Side-chain changes in a nanobody against an Xre/MbcA/ParS-like antitoxin

The target, from an antitoxin Xre/MbcA/ParS-like toxin-binding domain-containing protein: MNAAVLNSIARSIEEIERRGGLRGTDIANLTDVSKATVSRWRSGSAKPQPKNELVLADLVYVIKRLEDYYTDEEIRSWLYARHPQLNGERAVDLIHQERTLEVLKVLDRLDSEGYL

The starting nanobody, 118 residues long: EVQLVESGGGVVQPGGSLRLSCAASGFDFFLNRMAWYRQAAGIERELIASINPFGIAEYVDSVKGRFTISRDNSENTMYLQMNSLRAEDTGLYYCARIVGQKNPTVYWGQGTLVTVSS

The predicted pose of the binder on its target:
């Protein structure tokens, strides 16, 4: 197991928790694994499947985009809320389904609306 | 075009109540923090209440317990219920859309006048 890859996963988990107001249980639910599995990812004793690596990376990216507009608590709420702009779906579910581009389109509207 | 249209202002006696409304259009209302500001003659506009997209409200001390901010995301409308009005509450009340966290951009309505007098 490449130590640099394992450190990158642990860093992604830390970023998600610290910046997105999410906890280990949230990450476990979003990746459809146990809390113990997330703990093993953090320690480097296990590596996530490629799909879950993508989910973690997408979460980090979406959280970084949201920080321009929302507080930590609001980011968590935003990720779990059902959005009319997402046809009543939750961003967390879309990210899990590899539909992160739909979430990013909503964020693109925030960027452009703020300019006028 | 972003538009914020306030209504519900008027003349009321001390101790009375008014409910202000702000109809919003031209942006995704539910994504934004909204706020009420007021401006008395010769004074800078002051923030009096804000409400985030999820209904969490904050108030300045001078209105806390007397005013209630709320929002109806399905109607793109924000409200300010003002109770126990005092003469010092007289002023022009502005609806505001707040965009951004560190250096927010504020979009203003035209204002609605509230006069509290005997």
């Amino acid at each position: 197991m490449n130590a640099a890859v394992l450190n990158s996963i642990a860093r992604s988990i830390e970023e998600i928790e610290r910046r997105g107001g999410l906890r280990g249980t949230d990450i476990a639910n979003l990746t459809d694994v146990s809390k113990a599995t997330v703990s093993r990812w953090r320690s480097g004793s296990a590596k996530p499947q490629p799909k879950n690596e993508l989910v973690l990376a997408d979460l980090v990216y979406v959280i970084k985009r949201l920080e321009d507009y929302y507080t930590d608590e609001e980011i968590r709420s935003w990720l779990y809320a059902r959005h009319p702009q997402l046809n009543g779906e939750r961003a967390v579910d879309l990210i899990h389904q590899e539909r992160t581009l739909e979430v990013l389109k909503v964020l693109d509207r925030l960027d452009s609306e703020g300019y006028l | 075009e972003v538009q914020l249209v306030e209504s519900g202002g008027g003349v009321v006696q001390p101790g009375g109540s008014l409910r202000l409304s702000c109809a919003a259009s031209g942006f995704d209302f539910f994504l934004n923090r909204m706020a009420w500001y007021r401006q008395a003659a010769g004074i800078e506009r002051e923030l009096i209440a804000s409400i985030n997209p999820f209904g969490i409200a904050e108030y300045v001390d001078s209105v806390k317990g007397r005013f209630t901010i709320s929002r109806d995301n399905s109607e793109n409308t924000m409200y300010l219920q003002m109770n126990s009005l005092r003469a010092e509450d007289t002023g022009l009340y502005y609806c505001a859309r707040i965009v951004g966290q560190k250096n927010p951009t504020v979009y203003w309505g035209q204002g609605t006048l509230v006069t509290v007098s005997s």

The site spanned helices and adjoining loops of the target, mixing hydrophobic residues such as Trp78, Val106 and Leu110 with charged ones such as Glu74, Arg109 and Glu113. All three binding loops of the nanobody took part. CDR1 met the target around His83 to Gln85 and Val106 to Glu113, CDR2 lay along Glu74 to Ala81, and CDR3 reached Asp68 to Tyr70 as well as Glu113. Residues are numbered sequentially along each chain, without an antibody numbering scheme.

Every structure described here, and every gain, loss or tie, was computed rather than measured. Each trial made one change to the working design, the best sequence up to that point, which at first was the starting nanobody.

Trial 1. Predicted affinity after Arg97Glu stood below that of the working design. Arg97, in CDR3, had formed a salt bridge with the target's Glu113. The glutamate could not be placed reliably, but the likely trouble was that it traded an attraction for two neighboring negative charges.

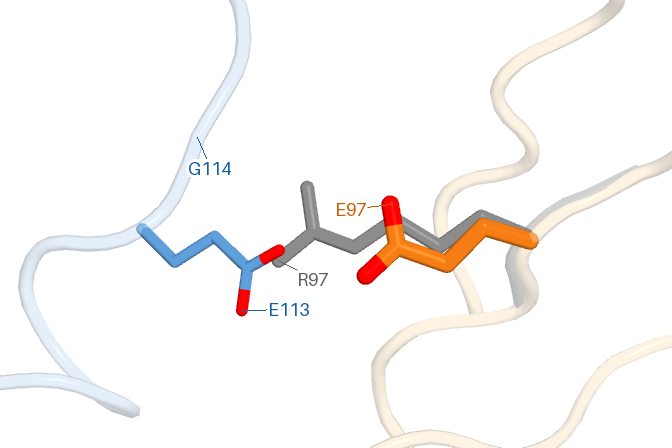
Arg97Glu beside target residues Glu113 and Gly114, with the old side chain in gray, the new one in orange and the target's residues in blue. Each close-up shows one of several predicted models, with close polar atoms joined by dashes; the text follows the consensus of the predictions, so the two can differ.

Trial 2. Modelled with the target, the Phe54Tyr variant was seemingly a much weaker binder. The CDR2 phenylalanine had nestled against the target's Glu74, Ser77, Trp78 and Ala81. Tyrosine adds only a hydroxyl, and although its position was uncertain, the loss suggested that this spot had no room or no hydrogen-bonding partner for one.

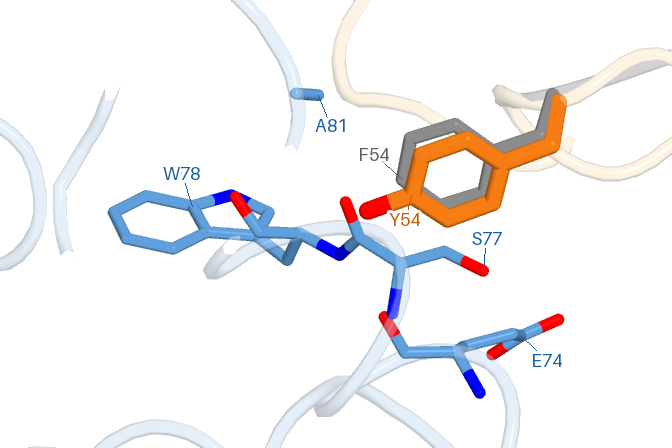
Phe54Tyr laid onto the earlier design's pose, with target residues Glu74, Ser77, Trp78 and Ala81.

Trial 3. Arg97His was predicted to leave the binder looser than the working design. The model gave no dependable contacts for histidine. Being shorter than arginine and mostly uncharged at neutral pH, it probably could not replace the salt bridge to the target's Glu113, so avoiding a negative charge was apparently not enough.

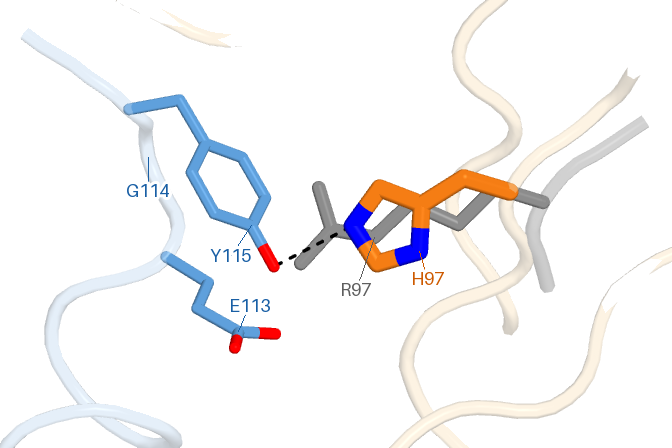
Arg97His with target residues Glu113, Gly114 and Tyr115.

Trial 4. Asp28Asn probably meant a large loss in affinity, going by the prediction. In CDR1, Asp28 had made a salt bridge with the target's Arg109, a hydrogen bond to Gln85 and a backbone hydrogen bond to Glu113. Asparagine keeps the size but drops the charge, which pointed to the salt bridge as important, though the variant's own contacts were unclear.

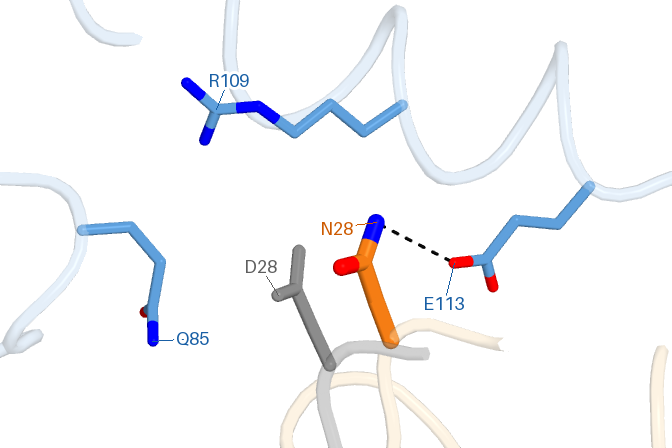
Asp28Asn with target residues Gln85, Arg109 and Glu113.

Trial 5. The Leu31Met variant's computed affinity was lower than the working design's. This CDR1 leucine had rested on the target's Val106 and Leu110 while its backbone hydrogen-bonded to Tyr70. No trustworthy arrangement emerged for methionine, which is also hydrophobic but longer and more flexible, and may have fitted the patch less snugly.

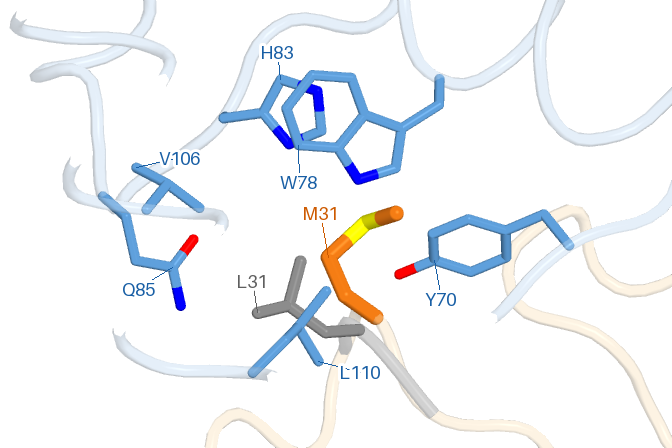
Leu31Met laid onto the earlier design's pose, among target residues including Tyr70, Trp78, Val106 and Leu110.

Trial 6. For predicted binding, Asp28Glu was detrimental. Glutamate kept the charge that had paired with the target's Arg109, and it cost less than asparagine had. Its geometry was unresolved, but the extra methylene may have put the carboxylate out of register with Arg109 and Gln85.

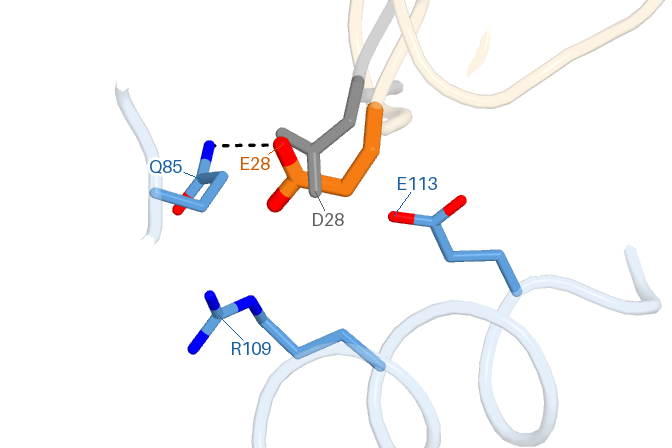
Asp28Glu with target residues Gln85, Arg109 and Glu113.

Trial 7. After Asp28Lys, modelled affinity fell far below that of the working design. Aspartate had sat near the like charge of the target's Glu113, which a lysine could in principle attract. However, lysine would also lose the salt bridge and could repel the target's Arg109. That seemed the stronger influence, although the structure was too uncertain to confirm it.

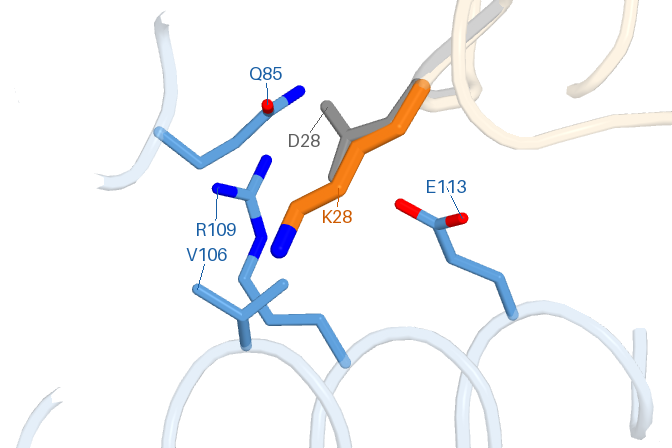
Asp28Lys laid onto the earlier design's pose, with target residues Gln85, Val106, Arg109 and Glu113.

Trial 8. The Gln101Gly variant came out of the modelling as a much weaker binder. Gln101, in CDR3, had shared a backbone-to-backbone hydrogen bond with the target's Asp68 and leaned on Tyr69 and Tyr70. Glycine could not be located with confidence. It can make the same backbone bond, so lost side-chain packing and a floppier loop were the plausible causes.

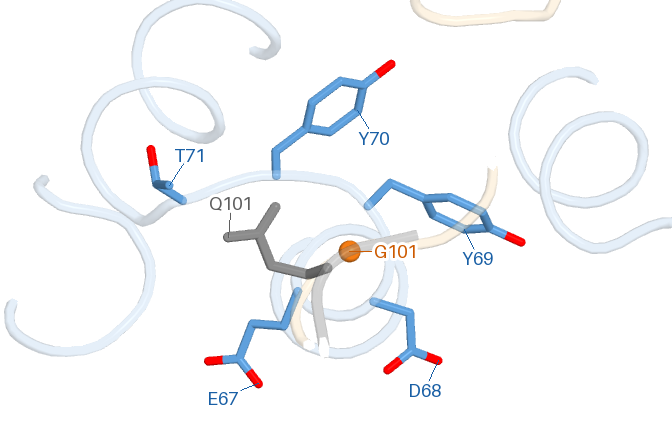
Gln101Gly along the target stretch from Glu67 to Thr71.

Trial 9. With Gly100Met, the binder was expected to be far looser than the working design. This CDR3 glycine had only grazed the target's Asp68 and Tyr69, and the variant yielded no reliable picture, so contacts did not explain the result. Perhaps the loop needed a backbone shape that favors glycine, or lacked space for a long side chain.

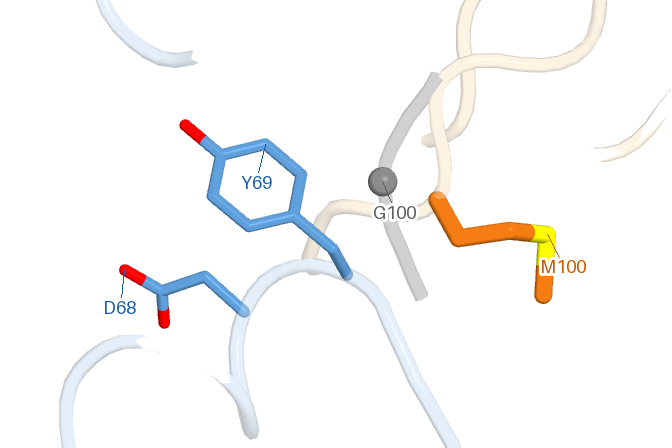
Gly100Met with target residues Asp68 and Tyr69.

Trial 10. The prediction for Phe54Asn read as a large loss in affinity. Where asparagine would settle was unclear, but a small polar amide was unlikely to match the phenyl ring's packing across the target's Glu74, Ser77, Trp78 and Ala81. Together with the tyrosine result, this suggested a preference for a nonpolar group of about phenylalanine's size.

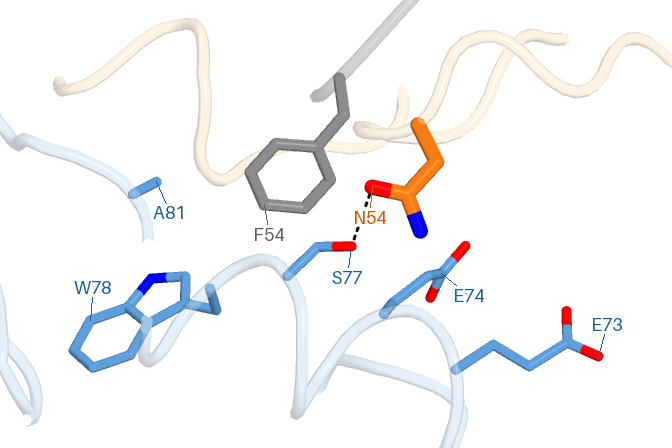
Phe54Asn with target residues Glu73, Glu74, Ser77, Trp78 and Ala81.

Trial 11. The Gln101Val variant's predicted affinity was higher than the working design's. Valine kept the backbone bond to the target's Asp68 and the packing against Tyr69 and Tyr70, so no new partner accounted for the gain. Its compact, branched hydrophobic side chain may have suited the tyrosines and steadied the backbone better than glutamine or glycine. The change entered the working design.

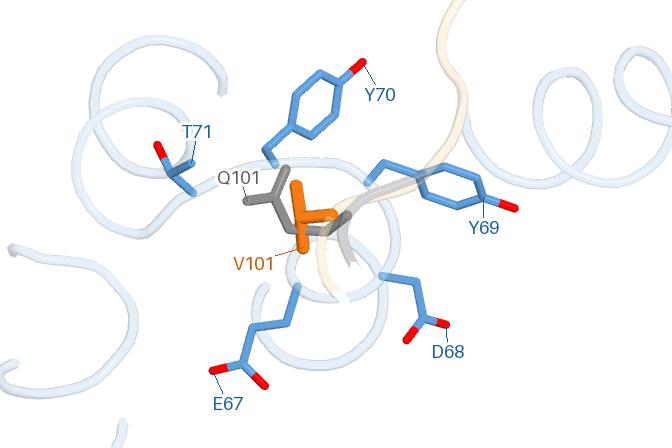
Gln101Val along the target stretch from Glu67 to Thr71.

Trial 12. Leu31Thr was strongly detrimental to modelled binding. Threonine, whose placement remained in doubt, is shorter and more polar than leucine and probably covered the target's Val106 and Leu110 poorly. Methionine's milder penalty fitted the idea that this position needed hydrophobic bulk first and leucine's shape second.

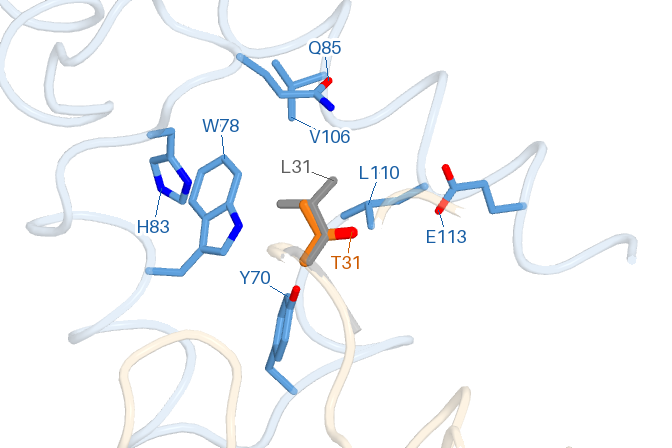
Leu31Thr among target residues including Tyr70, Trp78, Val106 and Leu110.

Trial 13. Computed affinity after Asn32Phe rose above that of the working design. The CDR1 asparagine had made only glancing contact with the target's Leu110, whereas phenylalanine lay against Leu110, Glu113 and Gly114. The binder's Val99 also gained contact with Gly114. A glycine leaves an open patch on a helix, and covering it with a ring plausibly supplied the gain. Phe32 was carried forward alongside Val101.

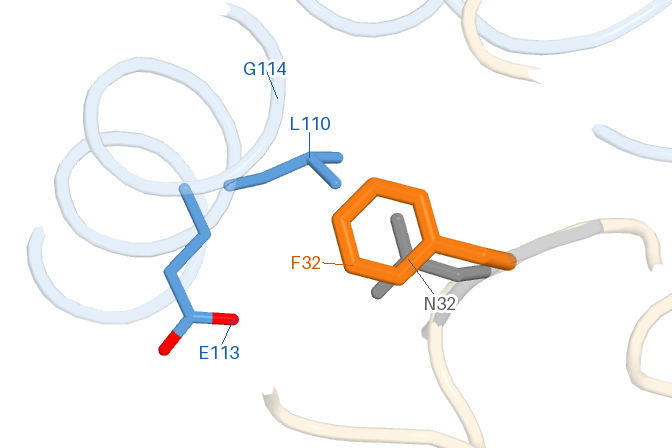
Asn32Phe with target residues Leu110, Glu113 and Gly114.

Trial 14. In the modelled complex, Asn52Thr appeared to give a much weaker binder. Asn52, in CDR2, had hydrogen-bonded to the target's Glu74, and threonine still touched that residue but lost the bond. Nearby, the binder's Phe54 exchanged its contact with Glu74 for one with His83. Threonine's hydroxyl probably lacked the amide's reach, and the loop may have shifted as a result.

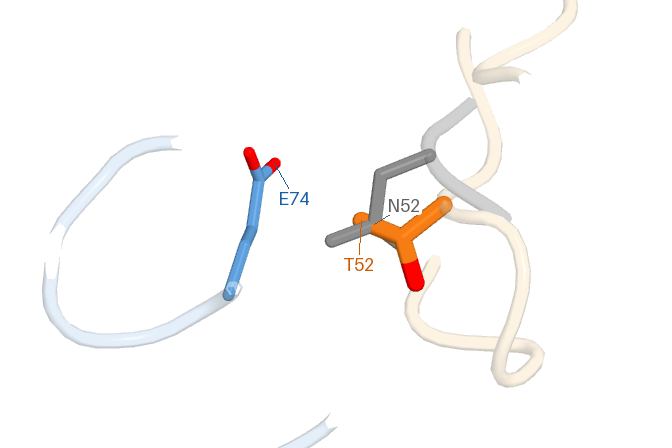
Asn52Thr with target residue Glu74.

Trial 15. Val101Ile left predicted binding about on par with the working design. Isoleucine kept the packing against the target's Tyr69 and Tyr70 and extended it to Thr71. It also showed the backbone bond to Asp68, which came and went among models containing valine. The added contact brought no clear benefit, so valine stayed.

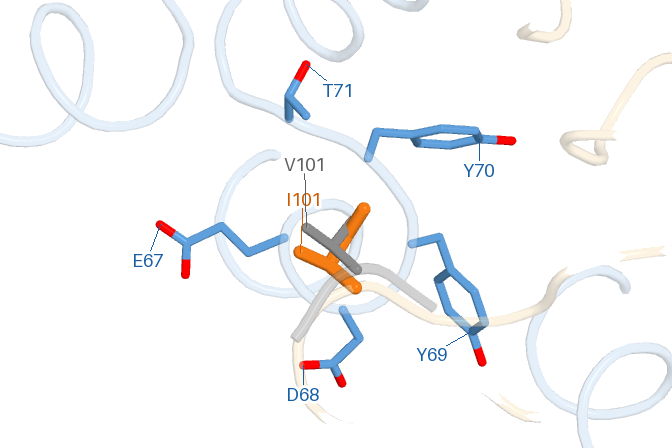
Val101Ile along the target stretch from Glu67 to Thr71.

Trial 16. By the prediction, Phe30Tyr was probably a gain in affinity. In the working design, this CDR1 phenylalanine had lain against the target's Pro84 and Gln85. Tyrosine packed against His83 and Pro84 and added a hydrogen bond to His83, the likely source of the improvement. The same substitution had been costly at position 54, a reminder that a hydroxyl's value depends on its surroundings. Tyr30 was kept.

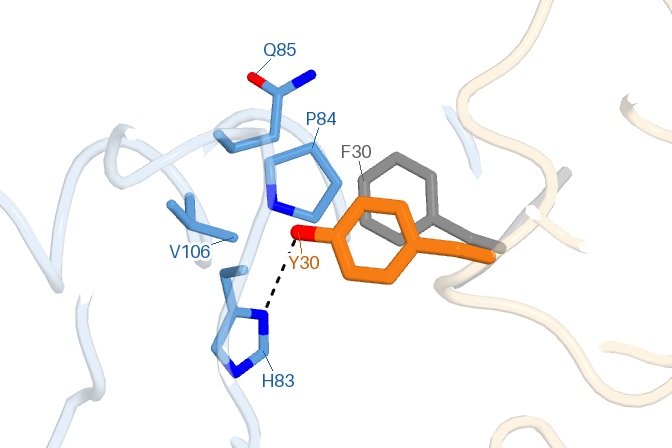
Phe30Tyr with target residues His83, Pro84, Gln85 and Val106.

The best design overall was Phe30Tyr/Asn32Phe/Gln101Val, which ranked far above the start in predicted binding and had a confidently modelled interface.

Its sequence: EVQLVESGGGVVQPGGSLRLSCAASGFDFYLFRMAWYRQAAGIERELIASINPFGIAEYVDSVKGRFTISRDNSENTMYLQMNSLRAEDTGLYYCARIVGVKNPTVYWGQGTLVTVSS

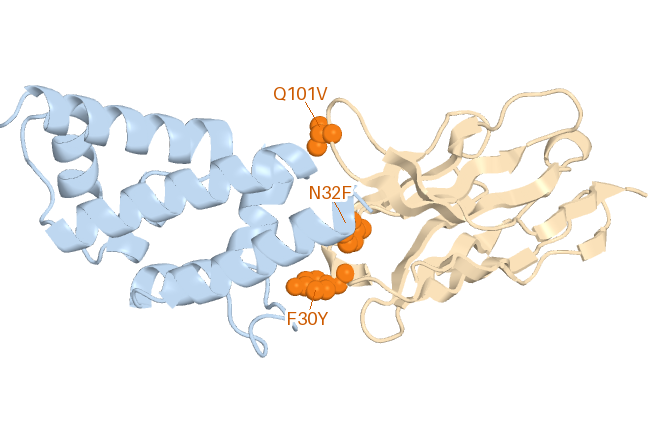
The whole final complex, with the target in pale blue, the binder in pale orange and the side chains of Phe30Tyr/Asn32Phe/Gln101Val as orange spheres.

Against this target, the predictions favored hydrophobic side chains matched closely to their patches. In CDR1, that meant leucine at 31 by the target's Leu110 and phenylalanine at 32 over Leu110, Glu113 and Gly114. CDR2 did best with phenylalanine at 54 against Ser77 and Trp78. In CDR3, valine or isoleucine at 101 suited Tyr69 and Tyr70, with glycine retained at 100.

The favored polar residues each had a specific target partner: aspartate at 28 for Arg109 and Gln85, tyrosine at 30 for His83, asparagine at 52 for Glu74, and arginine at 97 for Glu113. That last contact was a salt bridge at the start but a hydrogen bond to the target's backbone in the final model. There the binder's Arg33 also paired with Glu74, and its Val99 touched Tyr69 and Gly114, though neither position was varied.

The predictions argued against removing or reversing the charges at 28 and 97, lengthening the acid at 28, putting threonine at 52, adding bulk at 100 or stripping the side chain from 101. They also disfavored polar groups at 31 and 54, where even close relatives of leucine and phenylalanine fell short.